Interviewer: The target is an HTH gntR-type domain-containing protein from Coriobacteriia: MSALETFALDHTSGLPVWIQIKNRIAYLIGSGAYGPGDRLPTVRALAVDLDISYNTVNRAYMDLEREGYISTRKGRGTFVAERHDLGARTASDSPIELVIDDMIRVCANAGLADDDIVAMVEARLAHRDLMR

The starting design is a 93-residue minibinder: SLKKLKKIFYKKGYKIFEKISDKVYKIIIKIAMKKNGDEVDDDFDDDEEEEYYFKYKEDILQHLYILDIMDKIFYKIMNILWNKVKPIILKNQ

Structure prediction before any mutation:
Amino acid sequence: MSALETFALDHTSGLPVWIQIKNRIAYLIGSGAYGPGDRLPTVRALAVDLDISYNTVNRAYMDLEREGYISTRKGRGTFVAERHDLGARTASDSPIELVIDDMIRVCANAGLADDDIVAMVEARLAHRDLMR
Amino acid sequence: SLKKLKKIFYKKGYKIFEKISDKVYKIIIKIAMKKNGDEVDDDFDDDEEEEYYFKYKEDILQHLYILDIMDKIFYKIMNILWNKVKPIILKNQ
Repeated sequence: MSALETFALDHTSGLPVWIQIKNRIAYLIGSGAYGPGDRLPTVRALAVDLDISYNTVNRAYMDLEREGYISTRKGRGTFVAERHDLGARTASDSPIELVIDDMIRVCANAGLADDDIVAMVEARLAHRDLMR
Repeated sequence: SLKKLKKIFYKKGYKIFEKISDKVYKIIIKIAMKKNGDEVDDDFDDDEEEEYYFKYKEDILQHLYILDIMDKIFYKIMNILWNKVKPIILKNQ
């Protein structure tokens, strides 16, 4: 709980704020910091803690629920999906894959074609190897 | 530092964007009401907004791409504005 509430948003990152929230929660679930049945903060409480609108947090929760990471029970709150649901859904979905998908989305939104994205990654990897 | 000023600038711009995005989300809910043949509620609070989400979930989700487009436009606008403000900040150092 405190790791999510102390999480810092980066408005300059090029990632929409709701995606940053989604990625953080997905990471906490994938890493085991949030386990099946664990209760998430309410959308309103998290919005107050992060100093952002209800709608922004709710978009993250909506997308996480659609992807099967969390489940909302009317009048009861929002919880990490049960492990059998996560296992069936997460066999190919890791926190690393979510980060990569978001990087691809940011690049595409900036106007890069797929081949340009691949070339950029290859160039960055080559640059890193030269700095070794 | 320039990095700190950029973060403050983008956060302030995001606060303005949030207000617009919140209004668009409420419009998406009203569209879902109308599509289901229900009377459109023009003035609902956060508790009612949450209830309407559960009632109209599938229709609301079909229109969330509009908010994705708005996110893209927001970052393009903020980049343009920052590039105009940055030189002014550097002159005053």

How does it sit?

Designer: Its first helix runs past target H11, T12 and D51 to T56. Its second covers target P16, W18, R59 and M62. All structures and binding outcomes here are computational estimates, and none has been measured.

Interviewer: What do the binder mutations D71R and Y75R do?

Designer: They are computed to be highly unfavorable. Binder D71 originally hydrogen-bonds to target W18 and forms a salt bridge with target R59, while binder Y75 rests on target G14, L15 and P16. The variant has no reliable pose, but arginine near R59 plausibly brings repulsion.

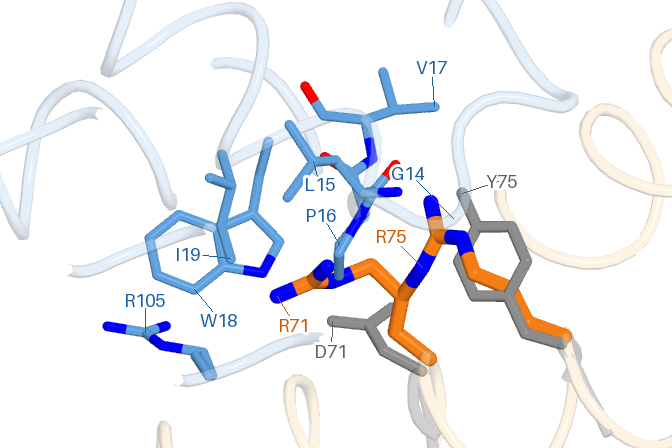
D71R and Y75R overlaid on the earlier pose near target P16 and W18, with old side chains gray, new ones orange and target residues blue. Throughout, dashed lines are the polar contacts of just the one model drawn; a bond that most other predictions lack is treated as absent in the text.

Interviewer: And S21N with D71M?

Designer: This design is inferior by the score. Binder S21 only grazes target N55 and R59. The new contacts are uncertain, but methionine cannot replace the aspartate's salt bridge.

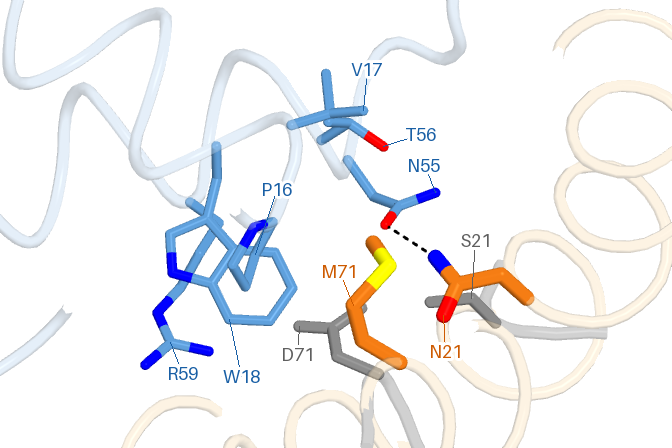
S21N and D71M beside target W18, N55 and R59.

Interviewer: What about L64I and K72R?

Designer: The score is essentially unchanged. Isoleucine lies against target M62 as leucine does. Binder position 72 trades packing on target N109 for a glancing touch of V106, and binder E18 loses its hydrogen bond to target T56. The start remains the best design so far.

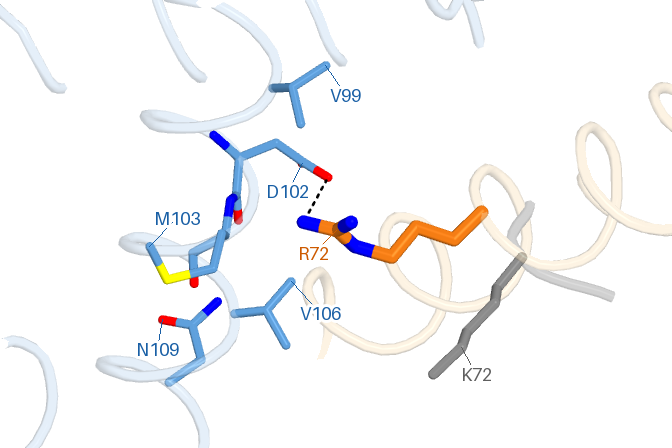
K72R near target V106 and N109.

Interviewer: How do E50D and D71E fare?

Designer: They are computed to be unfavorable, with no dependable pose. Both keep their charge, and binder E50 only brushes target Y54, so side-chain length may matter at 71.

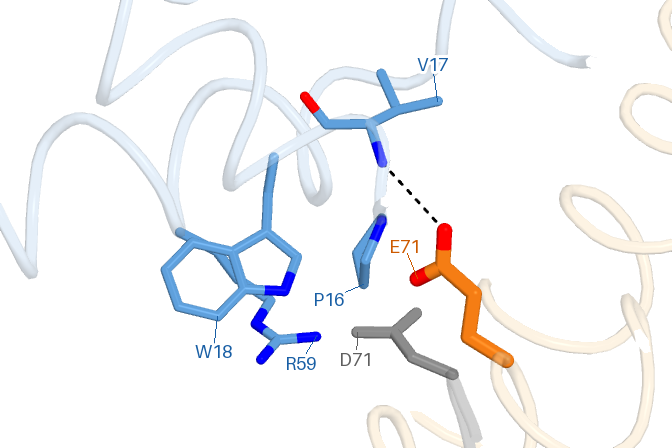
D71E beside target P16, W18 and R59.

Interviewer: And L67R with K72T?

Designer: By the score, that is inferior. The original residues lean on target R59 and N109, respectively. Their replacements cannot be placed confidently, though another positive charge near R59 may be unwelcome.

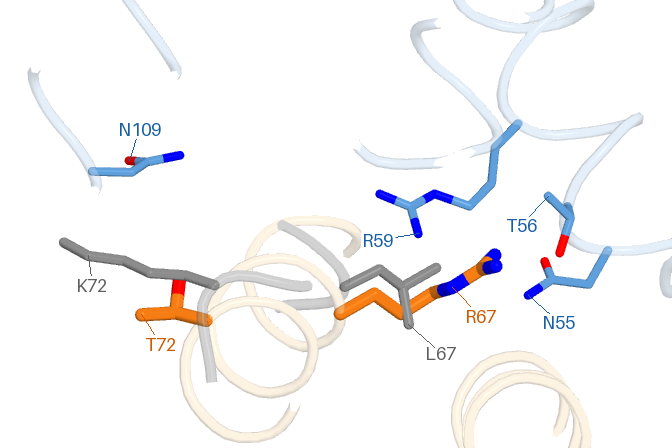
L67R and K72T overlaid on the earlier pose near target R59 and N109.

Interviewer: What comes of Y10L and F54Y?

Designer: The pair is computed to be unfavorable. Binder Y10 covers target H11 and T12, and binder F54 meets target T72. Losing a ring or adding a hydroxyl could disturb that packing, but the new arrangement is unresolved.

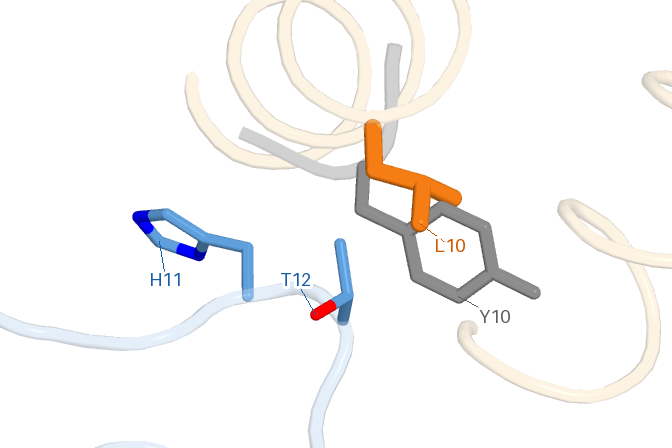
Y10L beside target H11 and T12.

Interviewer: And D68P with K72Q?

Designer: That design is far inferior by the score, and its pose is doubtful. Proline removes binder D68's salt bridge to target R59 and may distort the second helix. The effect of K72Q cannot be separated out.

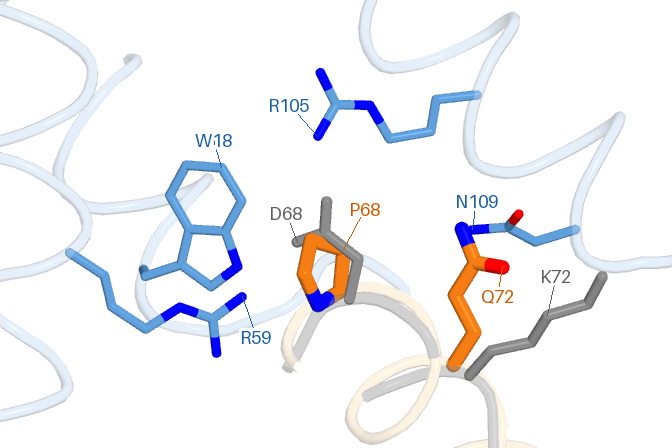
D68P and K72Q overlaid on the earlier pose near target R59 and N109.

Interviewer: What about K11S and D68W?

Designer: These are computed to be unfavorable. No trustworthy pose emerges, but each removes a salt-bridge partner: binder K11 pairs with target D51, and binder D68 with target R59.

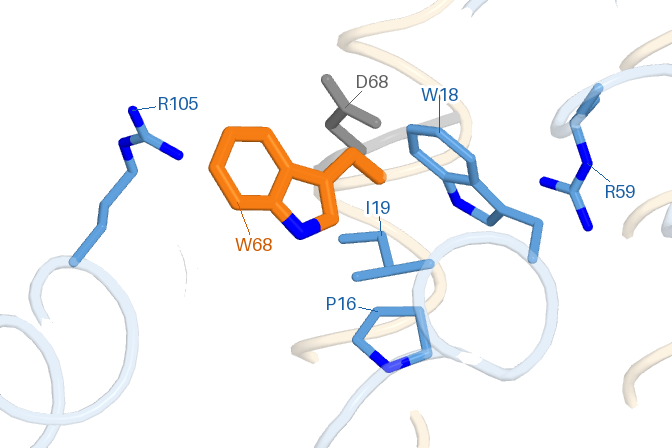
D68W near target W18 and R59.

Interviewer: How about K11L with D71I?

Designer: By the score, it is greatly inferior. Hydrophobic side chains replace the partners of target D51, W18 and R59, which probably costs polar bonds, although the new geometry is uncertain.

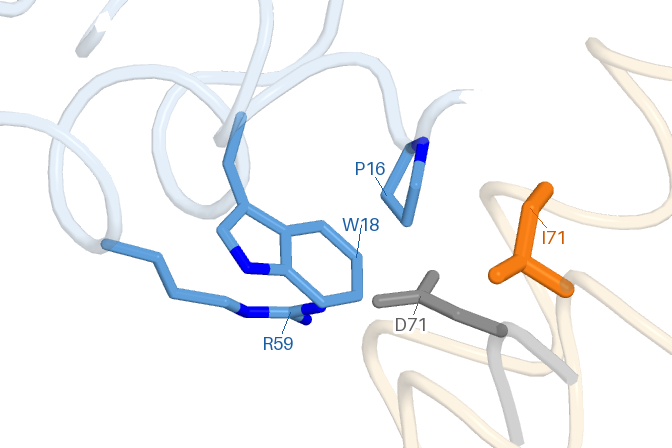
D71I beside target P16, W18 and R59.

Interviewer: And Y10D with L67S?

Designer: The combination is computed to be unfavorable, without a convincing pose. Small polar residues presumably cannot reproduce the tyrosine's packing on target H11 and T12, or the leucine's on target R59.

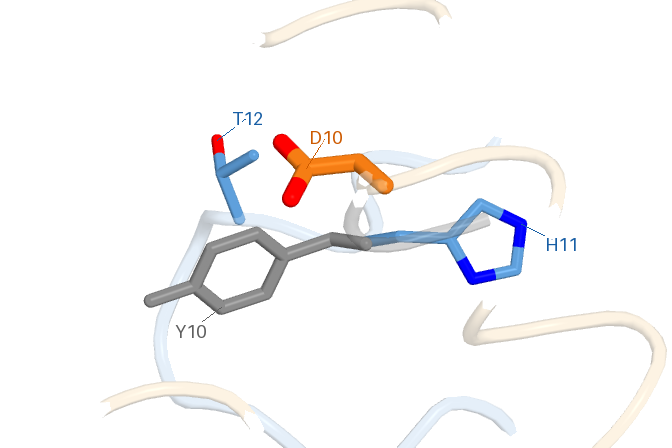
Y10D overlaid on the earlier pose near target H11 and T12.

Interviewer: What do K6Y and K76A do?

Designer: They make the design inferior by the score. Binder K6 rests on target T12, while binder K76 hardly reaches target N109. With the variant's placement unclear, those contacts explain little.

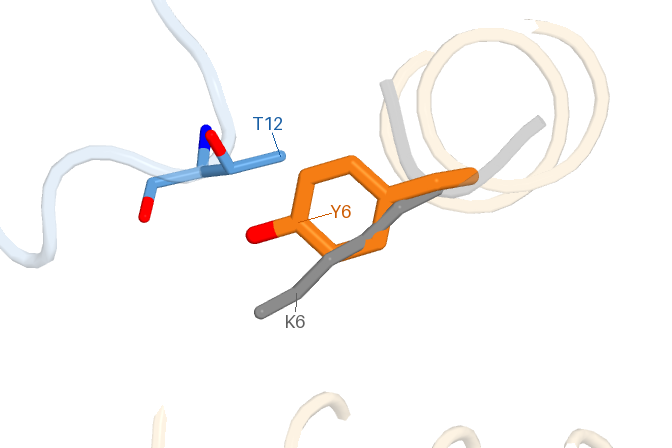
K6Y overlaid on the earlier pose near target T12.

Interviewer: And K15Y with Y75F?

Designer: Together they are computed to be strongly unfavorable, leaving no reliable pose. Binder K15 holds target D51 through a salt bridge and a backbone hydrogen bond, and binder Y75 hydrogen-bonds to target L15's backbone. Losing either the charge or the hydroxyl could be responsible.

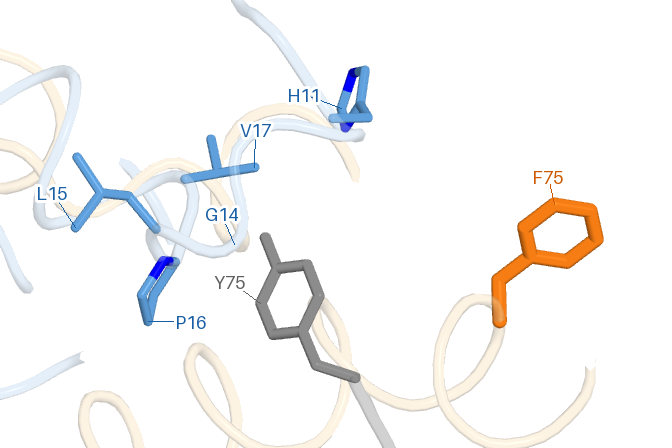
Y75F overlaid on the earlier pose near target G14, L15 and P16.

Interviewer: What about K6R and L67F?

Designer: The result is inferior by the score, so the start is still the best design so far. Arginine keeps the contact with target T12, but phenylalanine only skims target R59, suggesting a poorer fit than leucine's.

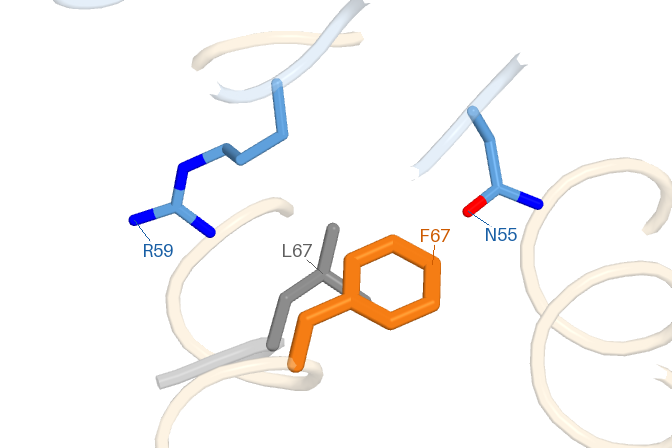
L67F beside target N55 and R59.

Interviewer: And Y14F with K57R?

Designer: This pair is computed to be favorable and gives the new best design so far. Binder F14 gives up the hydrogen bond to target T56, keeps target H11 and V17, and adds packing on target I52. Binder R57 preserves the salt bridge to target E65. A plain ring may suit the nonpolar V17 and I52, though neither mutation is tested alone.

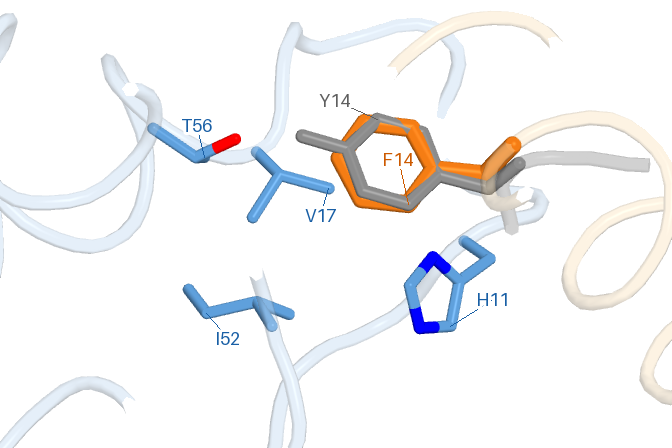
Y14F among target H11, V17, I52 and T56.

Interviewer: On top of those, what do M33Q and Y65F do?

Designer: The design is far superior by the score, and both carry forward. Neither position touches the target steadily, before or after. Elsewhere, binder Y53 gains packing on target Y54 and a hydrogen bond to target N55, and binder R57 settles against target E65. The effect may be indirect, but the contacts do not show how.

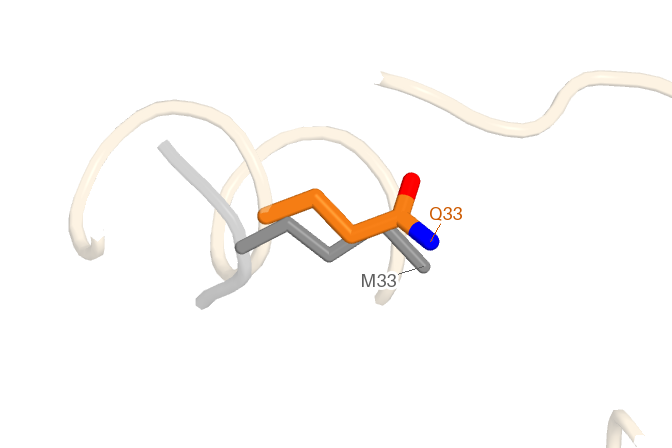
M33Q, with no target residue close enough to draw.

Interviewer: What about adding K6R and K11V?

Designer: That is computed to be very unfavorable against the best design so far. The positions still touch target T12 and H11, respectively, but valine loses the salt bridge to target D51. Binder Y53 also loses its new contacts, and binder E50 loses a salt bridge to target R44. The missing charge at 11 is a plausible cause, though K6R may contribute.

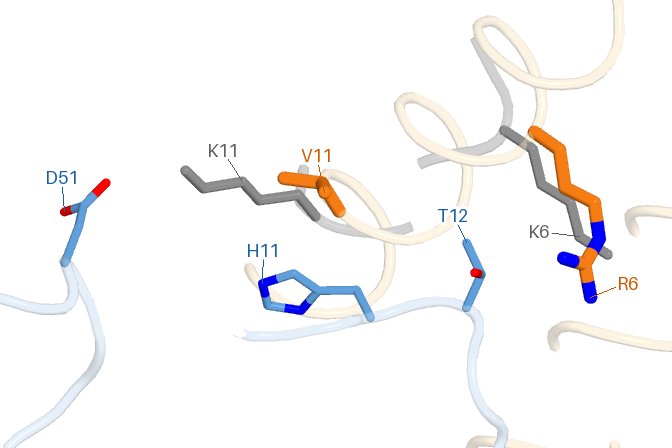
K6R and K11V beside target H11, T12 and D51.

Interviewer: Which design is best overall?

Designer: The one carrying Y14F, M33Q, K57R and Y65F, which is far superior to the start by the score and has a confidently predicted interface: SLKKLKKIFYKKGFKIFEKISDKVYKIIIKIAQKKNGDEVDDDFDDDEEEEYYFKYREDILQHLFILDIMDKIFYKIMNILWNKVKPIILKNQ

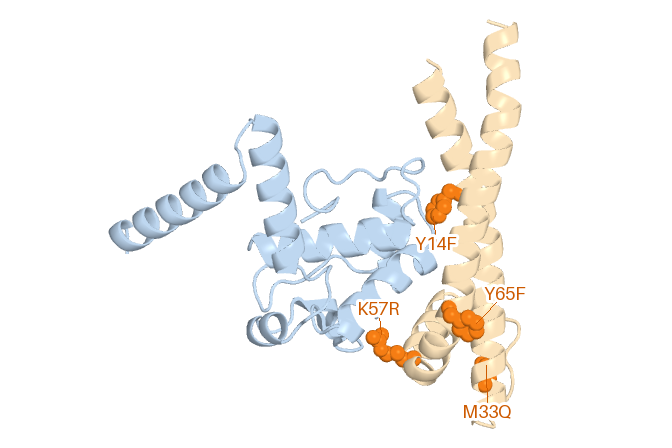
The final complex, with the target pale blue, the binder pale orange and the mutated side chains as orange spheres.

Interviewer: So what does this target want from a binder?

Designer: The predictions favor matched charges: aspartates at binder 68 and 71 for target R59, lysines at 11 and 15 for target D51, and a positive residue at 57 for target E65. They also favor aromatic packing, with binder Y10 on target H11 and T12, binder F14 on target V17 and I52, and tyrosines at binder 53 and 75 that hydrogen-bond as well. Binder Q33 and F65 are favored together despite lacking steady contact.

Because the mutations come in pairs, advice on single positions is inference. Binder 64 appears to tolerate isoleucine, and 72 arginine. The predictions argue against replacing binder L67, removing the charges facing target D51 and R59, putting proline in the second helix, or changing binder D71, even to glutamate.